# Fitting a minibinder to NusB

The starting design was a 76-residue helical minibinder, modelled with its second helix lying across NusB, a bacterial transcription antitermination protein. All structures and binding outcomes here came from computation, and none was measured.

Target sequence: MPMAPRPRSHTVRSGSTERQVRILALQFLYTRDVRGREGDDISQTLDWLCAEEPATGAAVRQKAEAVATGILDDVARLDEVIQQYAPVLPVNLLAIVDRNILRVAIYELTAIDRAPSRVIINEATDLASKFGSESSARFVNGVLGSVLNGLSDTPKAALVQGGY

Starting binder: MIDISEEARKSFEEIVKEILKKMKEVSGDEDVVRMFRFKLKILLHAAKQGDEEDIEKFLEDIKQILKFRIKRIEKE

Computed backbone of the complex, before any changes:
Amino acid sequence: MPMAPRPRSHTVRSGSTERQVRILALQFLYTRDVRGREGDDISQTLDWLCAEEPATGAAVRQKAEAVATGILDDVARLDEVIQQYAPVLPVNLLAIVDRNILRVAIYELTAIDRAPSRVIINEATDLASKFGSESSARFVNGVLGSVLNGLSDTPKAALVQGGY
Amino acid sequence: MIDISEEARKSFEEIVKEILKKMKEVSGDEDVVRMFRFKLKILLHAAKQGDEEDIEKFLEDIKQILKFRIKRIEKE
Repeated sequence: MPMAPRPRSHTVRSGSTERQVRILALQFLYTRDVRGREGDDISQTLDWLCAEEPATGAAVRQKAEAVATGILDDVARLDEVIQQYAPVLPVNLLAIVDRNILRVAIYELTAIDRAPSRVIINEATDLASKFGSESSARFVNGVLGSVLNGLSDTPKAALVQGGY
Repeated sequence: MIDISEEARKSFEEIVKEILKKMKEVSGDEDVVRMFRFKLKILLHAAKQGDEEDIEKFLEDIKQILKFRIKRIEKE
């Protein structure tokens, strides 16, 4: 029986580098949505966000910058996907936290060599439960389940977590 | 003459730090504290820019988050 305490790094998915990347990317997208200054400041904005978070490593910052850049290059498509599977409100009227969690998650779900869909959806739902409103987790989970089912014309869509 | 805006901002920052410390003690969830700290940072930036519409919008957002998060903590 090992006497040493278990490091939290053994639970990579919940307190991990990937979660830190998702949070930082989310914070960047939130900042961009509320400041109205377009992405000419990605690096500068990330530096500003990280200034009071000294535990953020260079690898996390670099990965978050890549994710943020990829999302901004693709934001029109990501928003169309959101609109298709959450049609009740225009995307620009969704809560800022909710729509940006959806942007990150959909970007990840459609990326090459991505994390498993269940991981992506569980992480997005958890972030929504912690950062959003009372209804955010249920809303985000429902939308992402629909997105995943719709992204695949194959029977593999039936294997997706999220209650299709 | 004293810059009332600057003095009020420093007092607000001190109150915010106290609230964040309390939230960390009660919540125990670093992600919640990190996100709340981030939203206060956005508010302080808007205040420095003098953007009254953004200040009101962010204050309301923060009020709703505090109300919801405190309610959840008290239920647990």

In the middle of that helix, the binder's Phe38 and Ile42 rested on a patch that included NusB's Tyr30, Trp48 and Leu49. Charged side chains flanked them, and the third helix added contacts along one side. Each design below was made from the best design so far, and every swapped residue belongs to the binder.

## The second helix and its neighbours

The first design changed Val32 to Leu, Met35 to Phe and Ile42 to Tyr. Val32 had leaned on NusB's Lys130, Met35 on its Phe131, and Ile42 on its Thr31 and Trp48. Predicted affinity declined from the starting design, and no reliable binding arrangement emerged. Enlarging three interface side chains together may have crowded the fit.

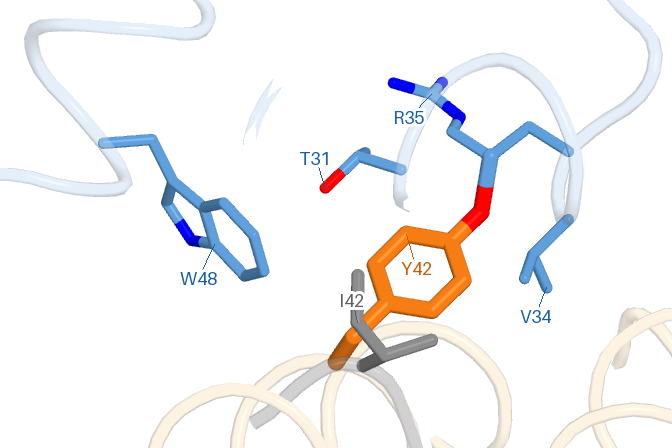
Ile42 to Tyr, with the old side chain gray, the new one orange, and NusB's Thr31, Val34, Arg35 and Trp48 blue. The close-ups each come from a single predicted structure, whose polar contacts are dashed; some don't hold up in repeat predictions, and the text doesn't count them.

Next came Asp54 to Phe and Arg72 to His, at third-helix positions that only grazed NusB's Val34 and Ser129, respectively. The pair was predicted to be affinity-neutral and was not kept. Phe54 settled against the target's Val34, but the binder's Phe58 left that residue for NusB's Tyr30, and His72 found no lasting partner. Contacts seem to have been traded with little net gain.

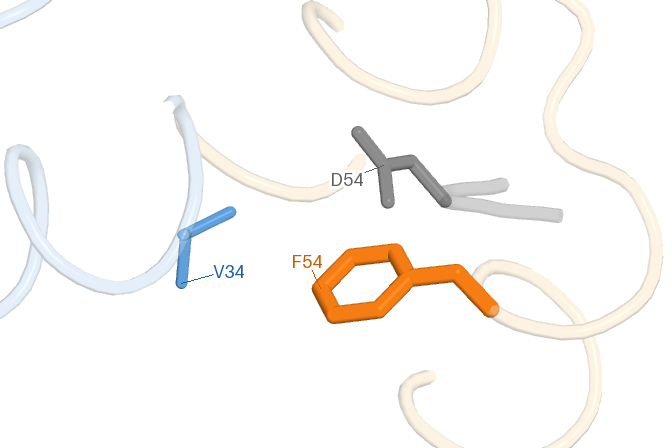
Asp54 to Phe, beside NusB's Val34.

Another design changed Asp31 to Glu and Ile42 to Met. Asp31 had formed a salt bridge with NusB's Arg19 and touched its Ile23, while Ile42 met its Thr31 and Trp48. With these swaps, the predicted verdict was improvement, making this the best design so far. Glu31 bridged the target's Arg19 and Lys130 and hydrogen-bonded to its Ser14, despite lying near the like-charged Asp126. Flexible Met42 kept the old contacts and added NusB's Tyr30 and Val34. Either swap could have supplied the gain.

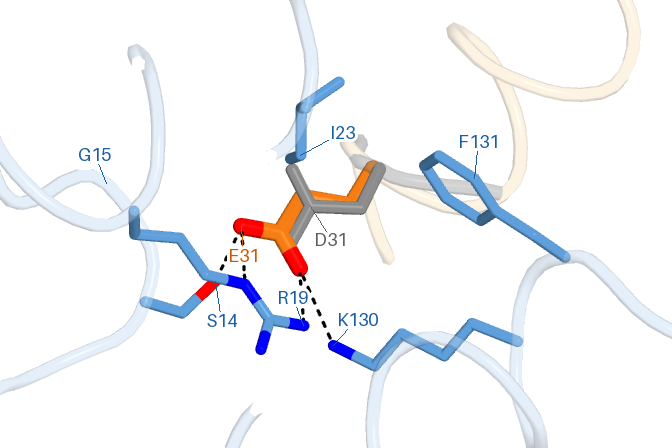
Asp31 to Glu, among NusB's Ser14, Arg19, Ile23 and Lys130.

## The charged rim

Glu31 to Phe, Arg37 to His and Lys39 to Val followed. Glu31 had paired with NusB's Arg19 and Lys130, Arg37 with its Glu53, and Lys39 had lain against its Tyr30. For predicted binding, the combination was very harmful, and the binder could not be placed with confidence. Removing charges that complemented the target was a plausible cause.

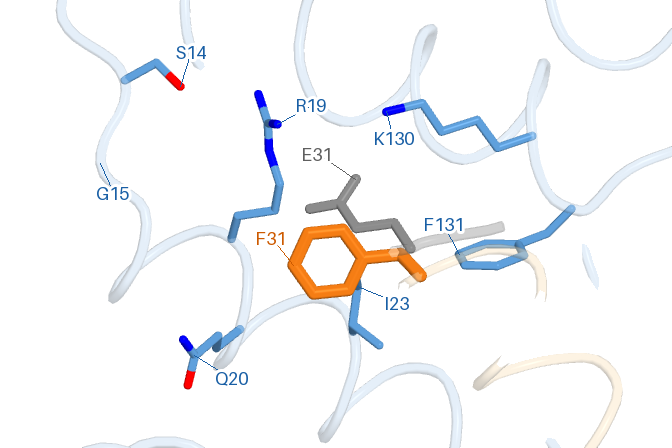
Glu31 to Phe, near NusB's Arg19, Ile23, Lys130 and Phe131.

The next design paired Glu31 to Leu with Arg34 to Phe. Glu31 held its salt bridges, and Arg34 lay along NusB's Ile23 and Glu53. This variant showed a large loss in computed affinity, again without a dependable docked structure. Both replacements were hydrophobic, which probably suited this charged rim poorly.

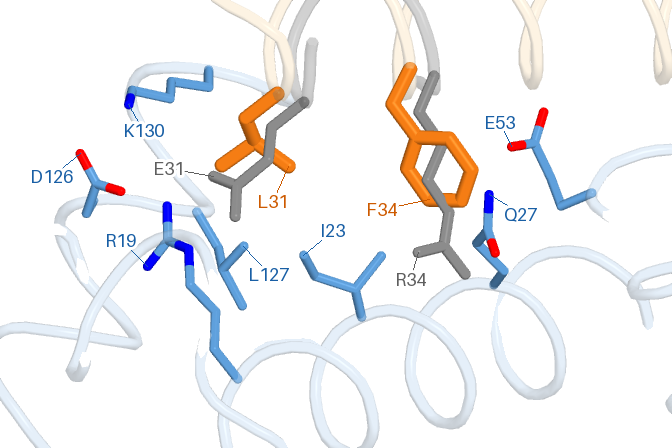
Glu31 to Leu and Arg34 to Phe, with NusB's Arg19, Ile23, Glu53 and Lys130.

Glu31 to Arg reversed the charge facing NusB's Arg19 and Lys130. It came with Ile65 to Val, at a position that brushed the target's Phe131 and Gly132. Predicted affinity fell below the best design so far. The binder shifted, Arg31 only skimmed NusB's Ser129, and Val65 made no stable contact. The binder's Asp29 also lost its salt bridge to the target's Lys130. Repulsion between positive charges may have driven the move.

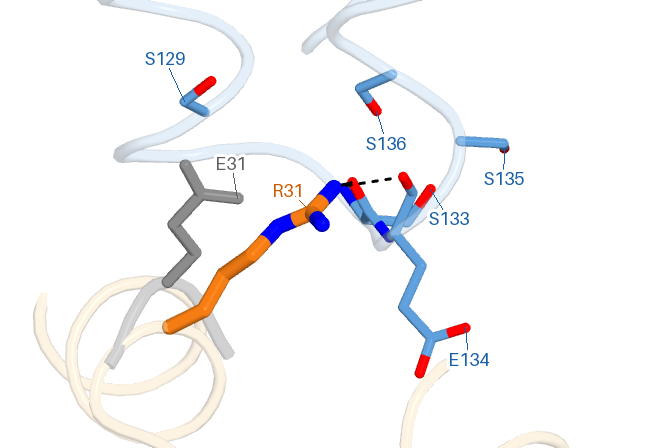
Glu31 to Arg, near NusB's Ser129, Ser133 and Glu134, with the old binder laid onto the new pose.

## Around NusB's Phe131 and Tyr30

Met35 to Val was combined with Asp61 to Tyr. Met35 had touched the target's Phe131, and Asp61 had hydrogen-bonded to its Tyr30. The pair was predicted to be strongly affinity-reducing, and no trustworthy complex formed. Valine is short and a relatively poor helix former, while tyrosine puts a large ring in place of a compact hydrogen-bond acceptor. Either could have mattered.

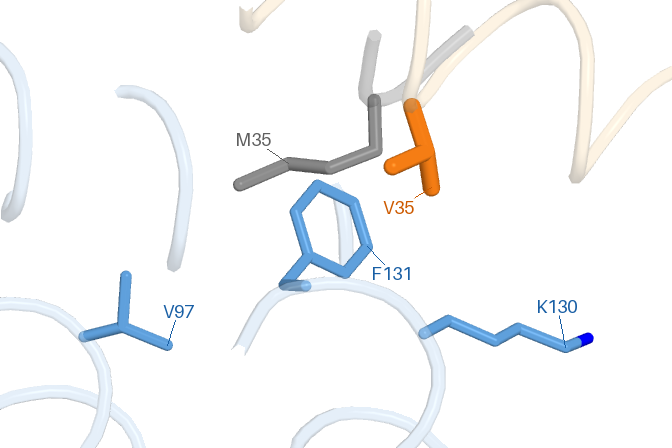
Met35 to Val, beside NusB's Val97, Lys130 and Phe131.

Another design changed Met35 to Trp and Arg69 to Gln. Met35 rested on NusB's Phe131, while Arg69 by now had only a faint hold on its Ser129 and Lys130. Once these swaps were in, the model's verdict was improved binding, and this became the best design so far. Trp35 kept the target's Phe131 and also reached its Leu26, Gln27 and Val97, whereas Gln69 had no consistent contact. The broad indole ring probably filled a largely hydrophobic hollow, though it was never tested alone.

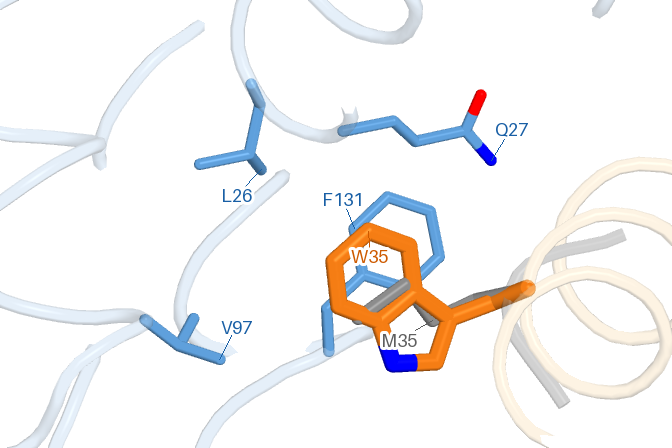
Met35 to Trp, among NusB's Leu26, Gln27, Val97 and Phe131.

Arg34 to Met and Lys39 to Ala came next. Arg34 had touched NusB's Ile23, and Lys39 had hydrogen-bonded to its Tyr30. These swaps were very harmful to modelled binding. Met34 still met the target's Ile23, but Ala39 touched nothing steadily, and the binder moved, drawing its Arg37 off NusB's Glu53. The long, positive side chains may have helped hold the helix in position.

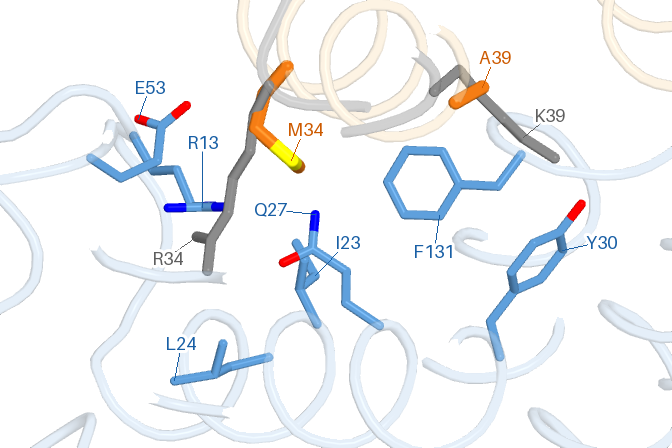
Arg34 to Met and Lys39 to Ala, with NusB's Ile23, Gln27, Tyr30 and Glu53.

The following design carried Glu31 to Asp, Met42 to Leu and Ile65 to His. Glu31 bridged NusB's Arg19 and Lys130, Met42 touched its Thr31, Val34 and Trp48, and Ile65 had no regular partner. The variant showed essentially no change in predicted affinity and was set aside. Asp31 kept both salt bridges, Leu42 met the target's Tyr30 and Trp48, and His65 hydrogen-bonded to the backbone of its Lys130. Charge may therefore matter more than length at position 31. Lys39's hydrogen bond also disappeared, so its loss alone seems unlikely to explain the previous result.

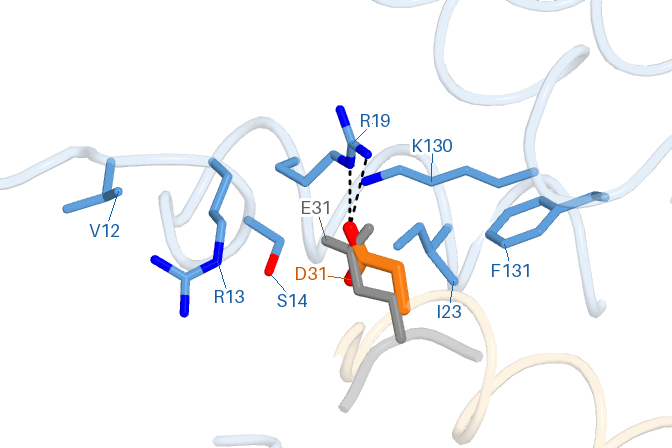
Glu31 to Asp, near NusB's Arg19, Ile23, Lys130 and Phe131.

## The central patch and its edges

Phe38 to Met was tried with Lys41 to Tyr. Phe38 sat on NusB's Gln27, Tyr30 and Leu49, while Lys41 lay along its Trp48 and hydrogen-bonded to that residue's backbone. Computed affinity declined from the best design so far. Met38 kept the same neighbours, but Tyr41 left the target's Trp48 for its Glu52. Losing the lysine's grip, or the flat ring at position 38, could account for the drop.

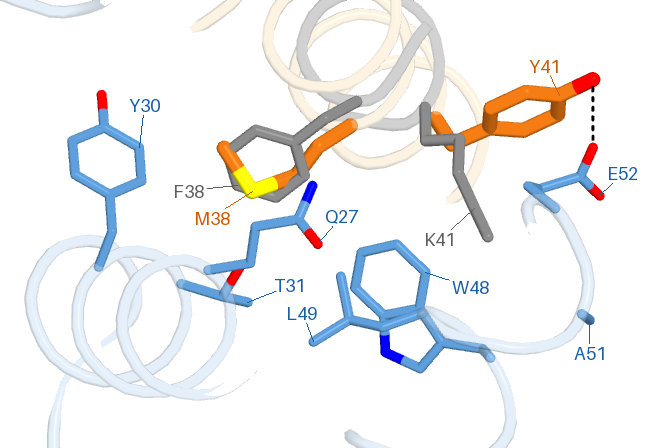
Phe38 to Met and Lys41 to Tyr, with NusB's Tyr30, Trp48, Leu49 and Glu52.

Another design changed Arg34, which touched NusB's Ile23, to His, and Phe38, on its Gln27, Tyr30 and Leu49, to Trp. The prediction marked the pair as affinity-reducing. Trp38 retained those partners and His34 hydrogen-bonded to the target's Gln27 and Glu53, but the binder shifted and its Lys41 let go of NusB's Trp48. The larger ring may have fitted only by displacing the helix.

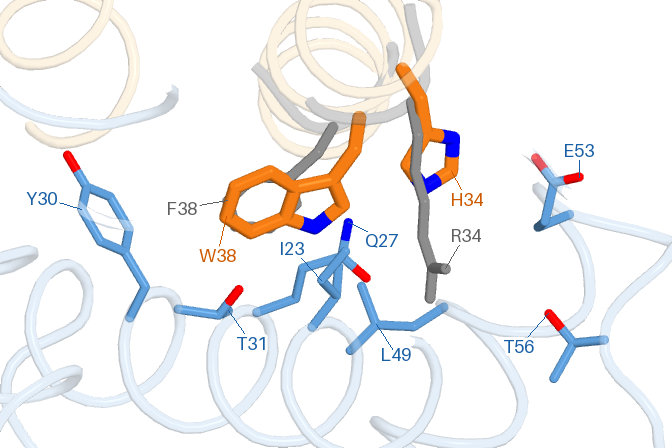
Phe38 to Trp and Arg34 to His, with NusB's Gln27, Tyr30, Leu49 and Glu53.

Glu31 to Thr and Phe58 to Tyr followed. Glu31 had paired with NusB's Arg19 and Lys130, and Phe58 had covered its Tyr30 and Val34. With these introduced, the predicted verdict was impaired binding. Thr31 hydrogen-bonded to the target's Arg19, and Tyr58 kept its Tyr30 but lost its Val34. A neutral hydroxyl was probably an incomplete substitute for a negative charge.

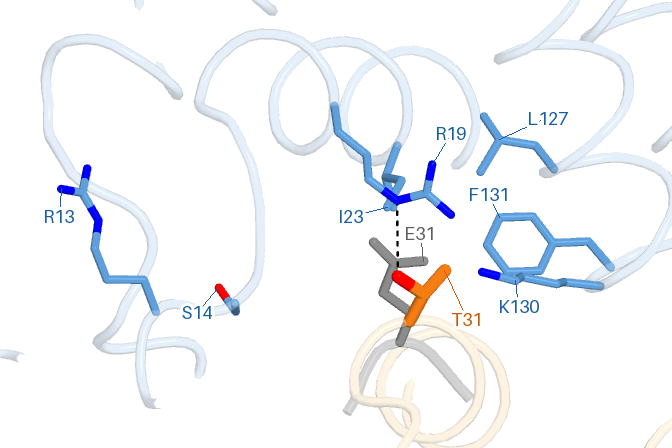
Glu31 to Thr, beside NusB's Arg19, Lys130 and Phe131.

Then came Val32 to Gln and Phe58 to Ala. Val32 no longer touched the target consistently, while Phe58 lay on NusB's Tyr30 and Val34. For expected binding, the pair was harmful. Gln32 gained a hydrogen bond to the backbone of the target's Lys130, but Ala58 lost the ring's contacts. The missing hydrophobic cover likely outweighed the new bond.

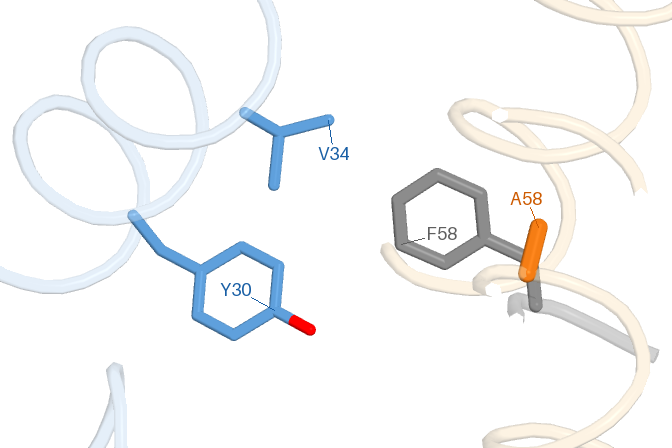
Phe58 to Ala, opposite NusB's Tyr30 and Val34.

The next design combined Glu31 to Phe, Phe38 to Lys and Asp54 to Ser. Glu31 bridged NusB's Arg19 and Lys130, Phe38 rested on its Gln27, Tyr30 and Leu49, and Asp54 brushed its Val34. This variant had a large predicted loss in affinity, with no convincing placement on the target. A ring at the charged site and a charge on the hydrophobic patch were probably both mismatches.

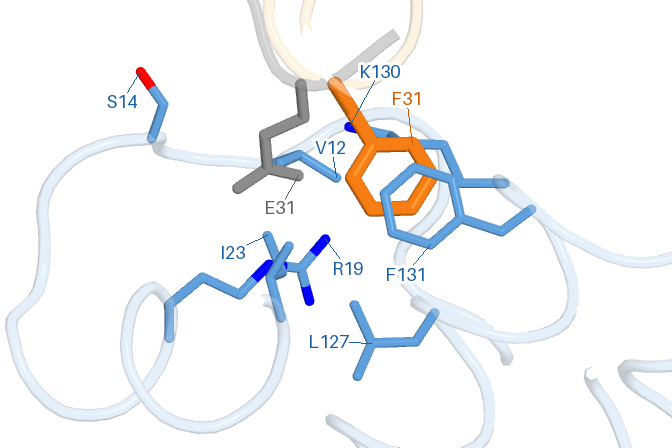
Glu31 to Phe, near NusB's Arg19, Ile23 and Lys130, with the variant laid onto the earlier design's pose.

## NusB's Trp48 and the far side of the interface

Lys41 to Asn was paired with Met42 to Tyr. Lys41 had hydrogen-bonded to the backbone of NusB's Trp48, and Met42 had touched its Thr31, Val34 and Trp48. Modelled affinity dropped relative to the best design so far. Asn41 hydrogen-bonded to the target's Glu52 and Tyr42 to its Arg35, but the binder shifted, and its Arg34 and Arg37 lost contacts. As in the first design, tyrosine may have been too bulky at position 42.

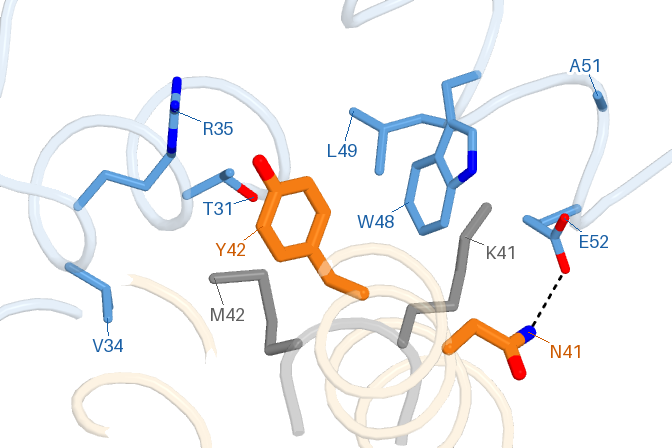
Met42 to Tyr and Lys41 to Asn, with NusB's Thr31, Arg35, Trp48 and Glu52.

Another design changed Glu25 to Ile, Met42 to Leu and Phe68 to Lys. Neither Glu25 nor Phe68 had a stable partner, while Met42 met NusB's Thr31, Val34 and Trp48. The set was predicted to be affinity-enhancing and was kept. Ile25 stayed clear of the target, and Leu42 lay on its Tyr30 and Trp48. Lys68 hydrogen-bonded to the backbone of NusB's Ser129, Lys130 and Gly132, and the binder's Lys71 gained a salt bridge to the target's Glu134. Since Leu42 had also appeared in a neutral design, Lys68 seems the likelier contributor, its positive tip suiting the carbonyls exposed at the end of a target helix.

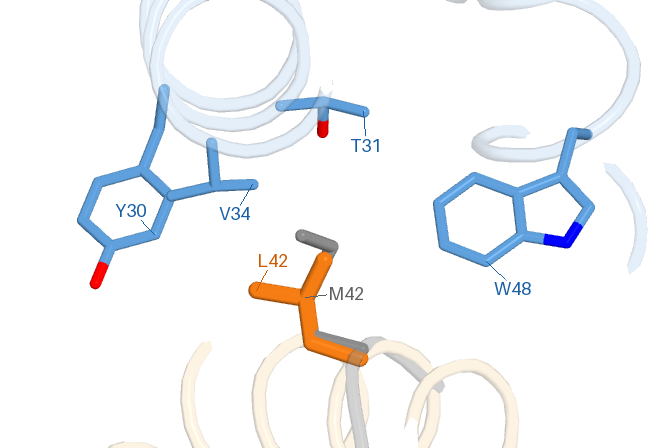
Met42 to Leu, among NusB's Tyr30, Thr31, Val34 and Trp48.

## What NusB wants from a binder

That last design was the best overall, with a confidently modelled interface and far better predicted binding than the start. It carried Ile25, Glu31, Trp35, Leu42, Lys68 and Gln69.

Final binder: MIDISEEARKSFEEIVKEILKKMKIVSGDEEVVRWFRFKLKLLLHAAKQGDEEDIEKFLEDIKQILKKQIKRIEKE

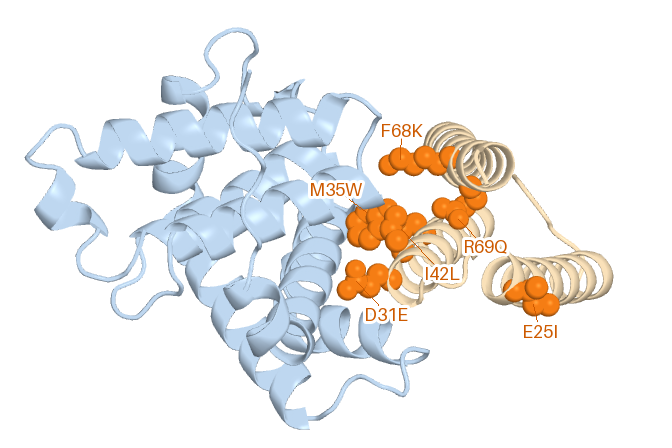
The final complex, with NusB pale blue, the binder pale orange, and side chains that differ from the start as orange spheres.

Because swaps always came in groups, the lessons for single positions are inferences. The predictions favor a hydrophobic centre on the binder: Trp35 against NusB's Leu26 and Phe131, Phe38 on its Tyr30 and Leu49, Leu or Met at position 42 by its Trp48, and Phe58 over its Val34.

Around that centre, they favor an acid at binder position 31, facing NusB's Arg19 and Lys130, and keeping the binder's Arg34 and Arg37 near the target's Glu53. The binder's Lys39 and Asp61 suit NusB's Tyr30, Lys41 suits its Trp48, and Lys68 suits the backbone around its Lys130.

The predictions argue against neutral or positive side chains at position 31, hydrophobic replacements along the charged rim, replacing Phe38 or Phe58, and tyrosine at position 42. New hydrogen bonds did not rescue predicted binding when the binder also slid away from its established contacts.